# Reshaping a minibinder for a Malikia copper-binding protein

The target is a copper-binding protein from Malikia.

Target sequence: MPLCVAQWPTAALAHGNRSGDLRLLHPYATPTPGHASTGAVYLVAIDNQGETAERLLAASTPVAERVELHRLQQDGDVMRMQAVPAIAIPPRARLAMRQGSPDGHHLMLAGLRRPLVLGERFPLTLQFERSGAVKVEVWVQQAPAAAGHPQH

Starting minibinder: MKIIDYTLSDGSKMKIILELSKDFDDLPADAEQVKDGDTTYLAVYLRDKNGNLVKSPLFFEVKPLQ

Modelled complex:
């Protein structure tokens, strides 16, 4: 009986568990004013370089009680922001998630446990349908000037 | 659900619809137009009962009018 290799066949890894096909470009958060209880997290982009669609299903962070996924759209003279159960990233697509993006998405931090202070960093775990949990470091910075400087 | 009716500086009217979770339904909300170069944004503010922002402003890019 094959050990972990039989339970992790190469073909299955090629189709469903390739977290390396996702690139999470420059996660950042804007600083919070005063005693704000919510925050916002953006990314320059989520880039799905794979051939299979991916979905961001949830996120968590020690700095907040809960994370919501939001979509922004403009439909004529109507601008709509709505909480959504998932954010789809089509195959071979780059989904822009920066502040102010047209047809954009972002994450809202509800129940902040501490202020988000300019220059600080905090961990964020993103739960993807196919790629599983991906941990990133979020830099607290002003946007959108940081859109061109994703790093580290 | 919150609805903000807003008139842009050129006189055109926009409707901002916030379909957020129940945690945010009772917060007062307002908006203002902000320009950055050639791009116009609507900045949306959520406030507590004292008028203080509860978070950084949310920005919607305003697409050119048709």
């Amino acid at each position: 009986m094959p050990l972990c290799v039989a339970q992790w066949p190469t073909a299955a890894l090629a189709h469903g568990n390739r977290s390396g096909d996702l690139r999470l470009l420059h996660p950042y958060a804007t600083p919070t004013p005063g005693h704000a209880s919510t925050g916002a997290v953006y990314l320059v982009a989520i880039d799905n370089q794979g051939e299979t669609a991916e979905r961001l299903l949830a996120a968590s962070t020690p700095v907040a009680e809960r994370v919501e996924l939001h979509r922004l759209q403009q439909d004529g003279d109507v601008m709509r922001m709505q909480a959504v159960p998932a954010i789809a990233i089509p195959p071979r697509a780059r989904l822009a998630m920066r502040q102010g993006s047209p047809d954009g998405h972002h994450l809202m931090l509800a129940g902040l446990r501490r202020p988000l202070v300019l220059g600080e960093r905090f961990p964020l775990t993103l739960q993807f349908e196919r790629s599983g949990a991906v941990k990133v470091e979020v830099w607290v910075q002003q946007a959108p000037a940081a859109a061109g400087h994703p790093q580290h | 659900m919150k609805i903000i009716d807003y008139t842009l500086s050129d006189g055109s009217k926009m409707k901002i619809i916030l379909e957020l979770s129940k945690d945010f339904d009772d917060l007062p909300a307002d908006a203002e137009q902000v320009k950055d170069g050639d791009t116009t944004y609507l900045a949306v503010y959520l406030r507590d009962k004292n008028g203080n922002l509860v978070k950084s402003p949310l920005f919607f890019e305003v697409k050119p009018l048709q």

All structures and changes in binding described here are computed predictions, and none has been checked by experiment.

## 1. What do the binder swaps P57H and K63Y do?

Result: The pair is predicted to be tolerated, and the starting design remains the baseline.

Both swaps sit in binder loops. Position 57 only grazes the target, whether proline or histidine. K63 rests against target Q74 and P102, with a backbone hydrogen bond to Q74, whereas the tyrosine lies against target G100 and S101. One set of contacts seems to make up for the other.

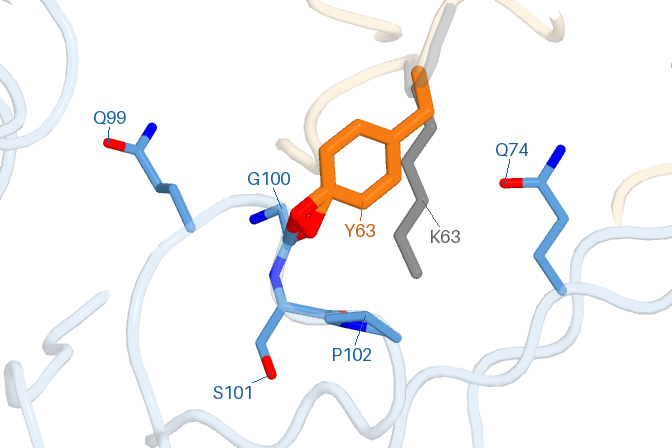
K63Y near target Q74, G100, S101 and P102, with the old side chain in gray, the new one in orange and target residues in blue. In every panel, a dashed line is a polar contact in that particular model; the discussion ignores those that don't recur across predictions.

## 2. How does the binder respond to K13F, F59Q and F60D?

Result: Predicted binding is weaker, so the baseline stays.

In the baseline's fifth strand, F59 touches target Q99 and F60 sits on the hydrophobic target residues L72, M79 and M81. K13, in the second strand, hardly reaches the target. The new design cannot be placed reliably, but putting a charged aspartate on that greasy patch is a plausible cost.

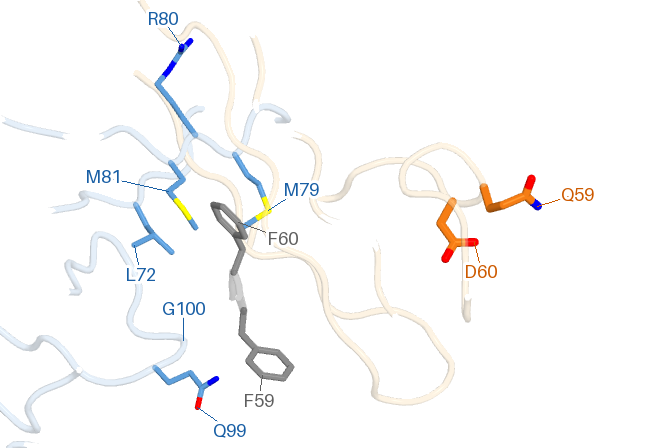
F59Q and F60D beside target L72, M79, M81 and Q99.

## 3. What happens with S21T and L58V?

Result: Predicted binding is essentially unchanged, and neither swap is kept.

Threonine retains a hydroxyl at loop position 21, along with the hydrogen bond to target E68. In the fifth strand, valine keeps L58's contact with target M81 and also meets L72 and H106. Both swaps preserve the original chemistry, which may be why they matter so little.

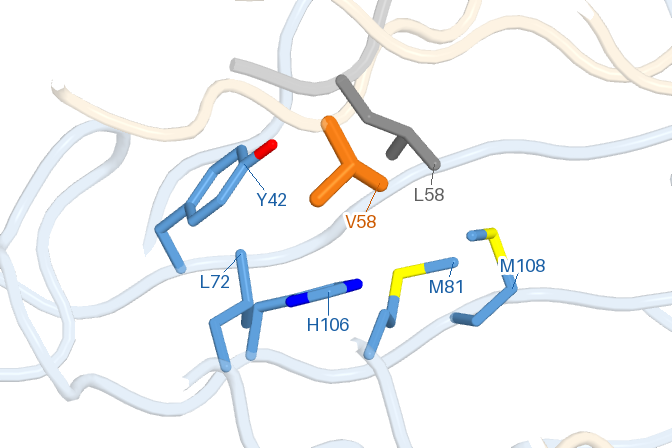
L58V among target L72, M81 and H106.

## 4. What is the effect of E19S with F60E?

Result: This design is expected to be a weaker binder and is set aside.

Binder E19 ties the second strand to the target through a salt bridge with R80, a hydrogen bond to Q82 and backbone pairing with M81 and A83. Serine cannot supply the salt bridge, and glutamate at 60 again brings charge to a hydrophobic surface. With no dependable model of the complex, either could be responsible.

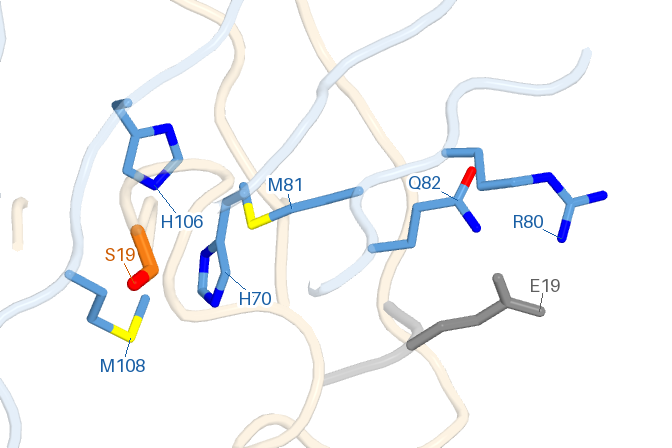
E19S with target R80, M81 and Q82.

## 5. How do K15M, L18F and E19L fare?

Result: Together they are predicted to be damaging, and the baseline holds.

All lie in the binder's second strand. K15 pairs its backbone with target D77 and M79, and L18 leans on target M81. How the variant sits is uncertain. Leucine at 19 gives up the charge that complements target R80, and a bulkier ring at 18 may crowd the strand.

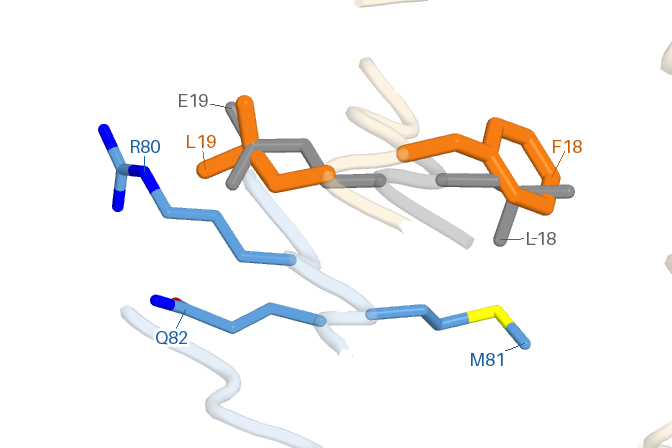
E19L and L18F next to target R80, M81 and Q82.

## 6. What comes of M14R, I17Q and F59M?

Result: Predicted binding is stronger, and this design becomes the baseline.

The binder's second strand slides along its partner. Where I17 pairs with the backbone of target M79 and M81, Q17 pairs with D77 and M79. Binder I16 gains contact with target M79, while L18 leaves target M81 and E19 loses its bonds to target Q82 and A83.

R14 only brushes target D77, where methionine lies against both D77 and M79, and M59 keeps the contact with target Q99. These exchanges do not clearly explain the gain, and no single swap can take the credit.

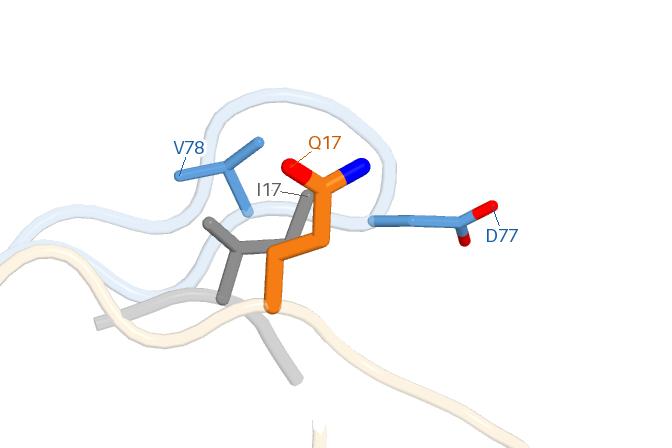
I17Q alongside target D77 and V78.

## 7. Where do Q17M, F24A and V62H lead?

Result: The combination is predicted to be severely damaging and is dropped.

F24, in the binder's helix, covers target M81 and M108 in the baseline. Alanine removes the ring, a likely loss of hydrophobic packing, although no trustworthy pose confirms it. Q17 hydrogen-bonds through its backbone, which methionine could also do, and loop residue V62 has no lasting target contact.

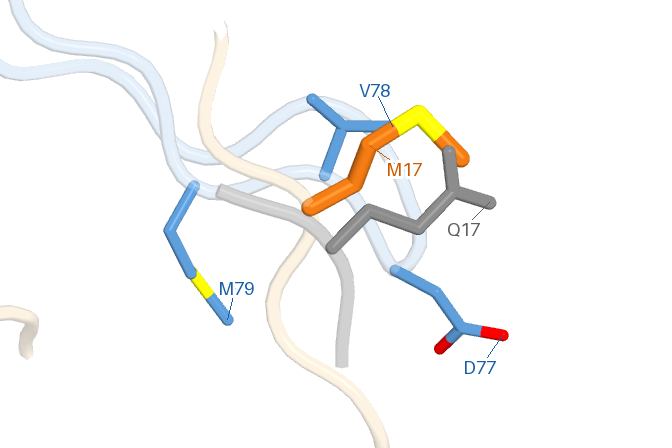
Q17M near target D77, V78 and M79.

## 8. What if the binder carries S56Y and P57S?

Result: Predicted binding is much weaker, leaving the baseline in place.

In this binder loop, S56 hydrogen-bonds to target T30 and P57 has a backbone hydrogen bond to target Q99. The variant has no convincing bound arrangement. Tyrosine may be too long to put its hydroxyl where serine does, and losing proline may loosen the loop.

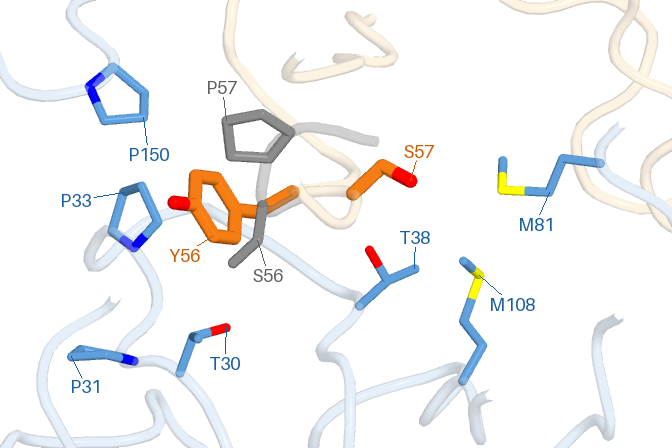
S56Y and P57S with target T30, P31, P33 and T38.

## 9. How do E19D and E61W compare with the baseline?

Result: A far weaker binder is expected, so neither swap carries forward.

Even in the shifted strand, E19 forms a salt bridge with target R80. Aspartate keeps the charge but shortens the reach. E61, in the fifth strand, skims target Q74, G100 and P102, where tryptophan might not fit. Both explanations are tentative, since the complex cannot be modelled with confidence.

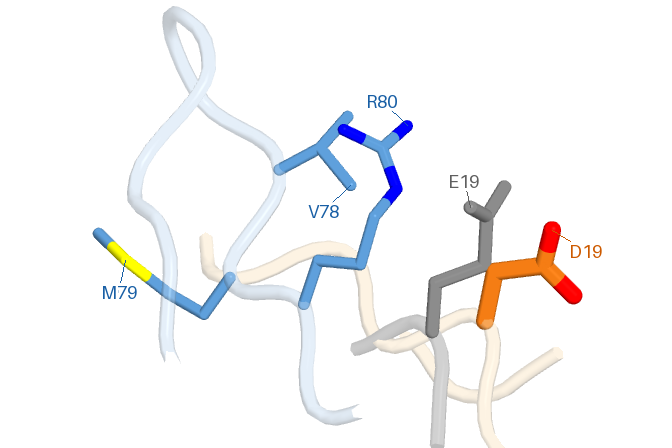
E19D beside target V78, M79 and R80.

## 10. What do Q17K and D23W change?

Result: These swaps are predicted to be tolerated, with no clear gain, and the baseline stays.

K17 adds a salt bridge to target D77 but loses the backbone pairing with it. In the helix, D23 bridges to target R66 while sitting near the like charge of target E68. Tryptophan trades both the attraction and the repulsion for packing against target R66, E68, M108 and A110. Binder I16 and K55 also shed contacts, so gains and losses may cancel.

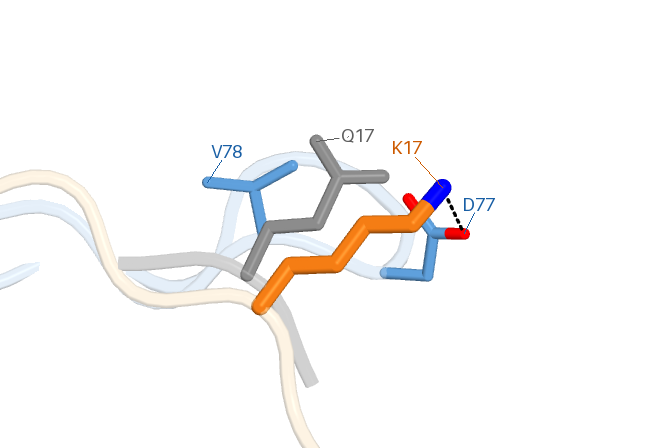
Q17K with target D77 and V78.

## 11. What follows from I16L, D36I and M59S?

Result: The design is expected to bind more weakly and is not kept.

In the baseline, I16 touches target M79 and M59 touches target Q99, while D36, in the third strand, makes no consistent contact. Serine may be too short to replace methionine, and leucine is less inclined to form a strand than isoleucine. No reliable structure is available to check either idea.

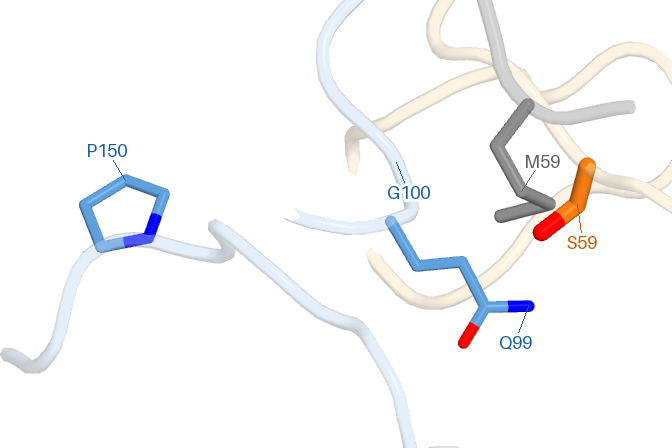
M59S near target Q99 and G100.

## 12. How does the binder take P57L and F60V?

Result: Predicted binding is far weaker, and the baseline is unchanged.

Binder F60 spreads across target L72, Q73, M79 and R80. Valine is hydrophobic too but covers much less surface, suggesting that size matters here. Leucine also removes proline's constraint on the loop at 57. The variant's placement is unresolved, and the two effects cannot be separated.

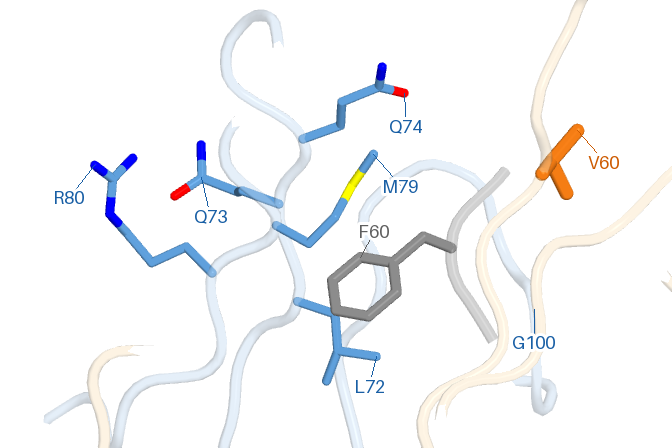
F60V among target L72, Q73, M79 and R80.

## 13. What happens with L18R and F60R?

Result: The arginines are predicted to be highly damaging as a pair and are left behind.

Binder L18 and F60 both lie against target M79 in the baseline. The new design finds no well-defined position, perhaps because it would have to bury positive charges against a methionine, close to the already positive target R80.

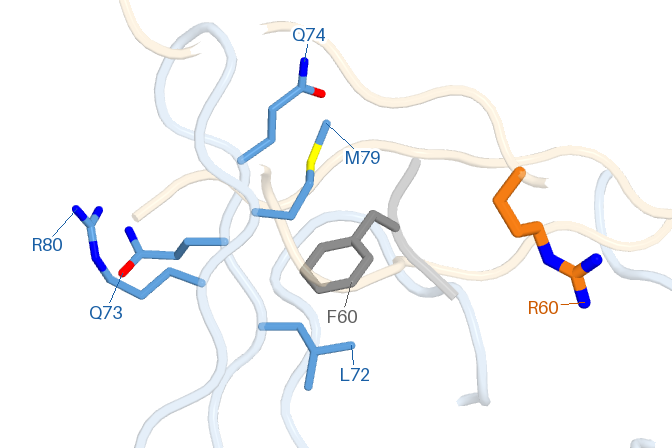
F60R beside target L72, M79 and R80.

## 14. What is the effect of I16H, F24I and E61V?

Result: This is expected to be a much weaker binder, so the baseline stands.

Histidine makes position 16 more polar where it meets target M79. Isoleucine replaces the flat ring that F24 lays on target M81 and M108, and valine removes a charge at the fringe of the interface. Poorer hydrophobic packing is a reasonable guess, though the new contacts cannot be established.

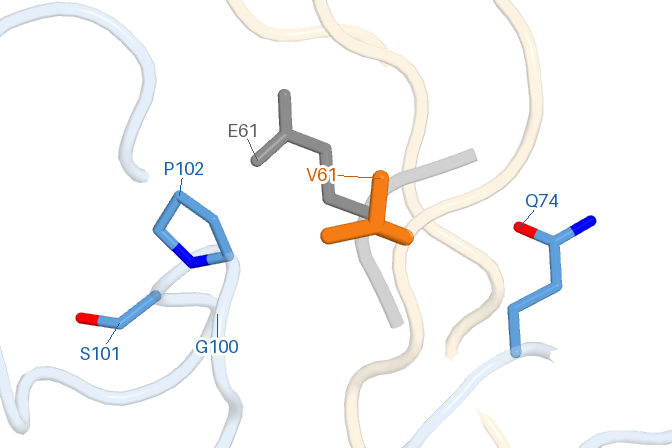
E61V near target Q74, G100 and P102.

## 15. How do K55S and K63V fare?

Result: Predicted binding is much stronger, and both swaps join the baseline.

Each replaces a long, charged loop residue with a compact one. S55 keeps the contact with target T38 and lets go of M108. K63 scarcely reaches target Q74 in the previous baseline, but V63 makes a backbone hydrogen bond to it and rests on target P102.

The second strand also returns to its original alignment. E19 regains its bonds to target Q82 and A83, and binder L20 meets target H70, while binder I16, Y41 and P57 lose contacts. Trimming the lysines may let the whole binder seat better, though neither swap is tested alone.

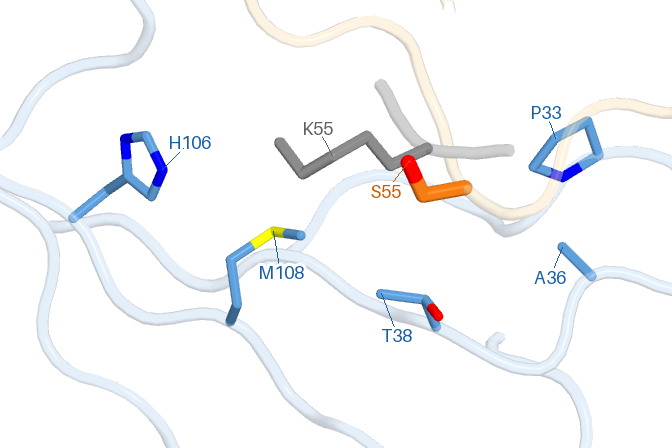
K55S with target P33, T38 and M108.

## 16. What comes of S55M and P57L?

Result: The pair is predicted to be very damaging and is not adopted.

S55 sits against target T38, and P57 lightly touches target Y42 and Q99. Such modest contacts explain little, and the variant yields no credible pose. Methionine restores a long side chain at 55, and leucine may alter the loop's shape. Proline itself seems not to be essential, given the histidine in design 1.

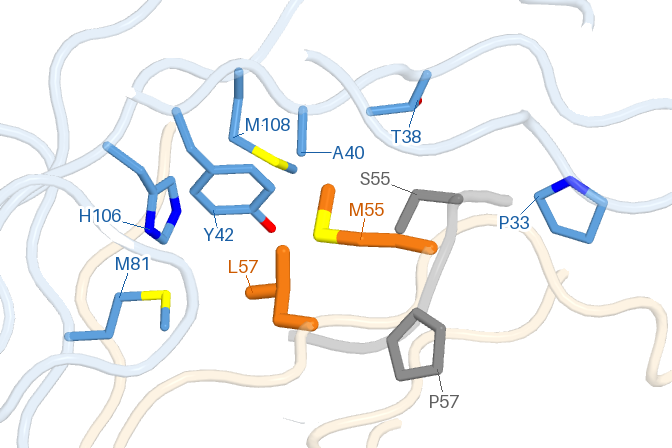
S55M and P57L near target T38, Y42 and M108.

## 17. What do V54L and S56W do?

Result: A much weaker binder is expected, and the baseline remains.

In the same loop, L54 keeps valine's backbone pairing with target T38 but loses a further hydrogen bond to that residue. W56 lies against target T30 and P31, giving up serine's hydrogen bond to T30. Alongside design 8, this suggests that bulk is a poor substitute for the loop's close polar contacts.

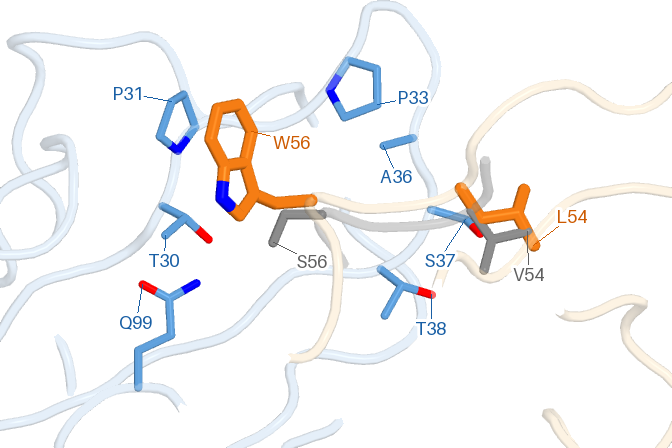
S56W and V54L beside target T30, P31 and T38.

## 18. Where do Q17I and D23E lead?

Result: The swaps are predicted to be advantageous together, giving a new baseline.

Isoleucine returns to position 17 and keeps the backbone pairing with target M79 and M81. It gives up glutamine's hydrogen bond to target R80 and nestles against V78 and R80, while binder E19 gains a salt bridge to that arginine. E23 keeps the bridge to target R66 without aspartate's close approach to target E68. Better packing and better charge placement may both contribute.

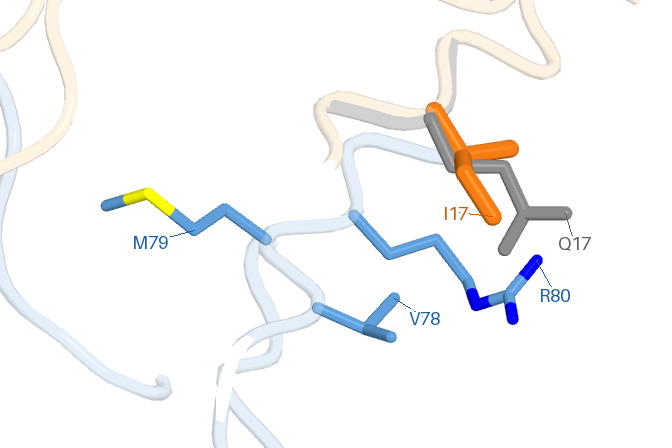
Q17I with target V78, M79 and R80.

## The design that results

Design 18 is the best overall, with predicted binding much stronger than at the start and a confidently modelled interface. It carries M14R, D23E, K55S, F59M and K63V.

Final sequence: MKIIDYTLSDGSKRKIILELSKEFDDLPADAEQVKDGDTTYLAVYLRDKNGNLVSSPLMFEVVPLQ

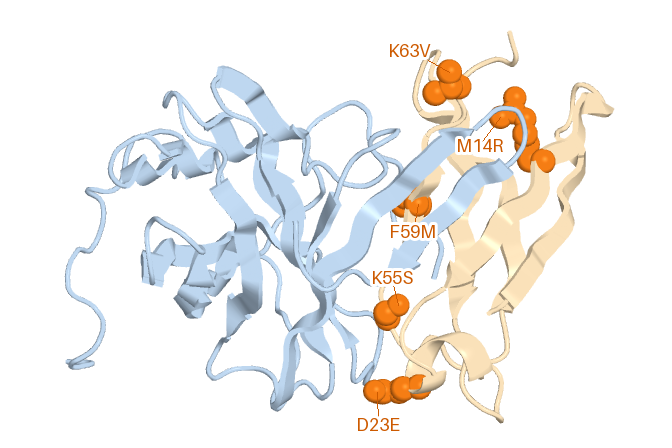
The whole final complex, with the target in pale blue, the binder in pale orange and side chains that differ from the start as orange spheres.

## What this target wants from a binder

The predictions favor a binder strand whose positions 15, 17 and 19 pair with the target backbone from D77 to A83. Isoleucine suits 17 in the final alignment, though other side chains are accommodated. Glutamate at 19 reaches target R80 and Q82, and another at 23 complements target R66 while avoiding E68.

They also favor phenylalanines on the hydrophobic surfaces, with F24 over target M108 and A110 and F60 over target L72, M79 and M81. Compact residues do well in the binder loops: V54 and S55 by target T38, S56 bonding to target T30, and V63 by target Q74 and P102.

Because the swaps come in groups, the cautions are inferences. Predicted binding is weaker in every design that replaces binder E19, F24 or F60, puts an aromatic ring at 56 or puts leucine at 57. The most consistent warning is to keep charged or small side chains away from position 60.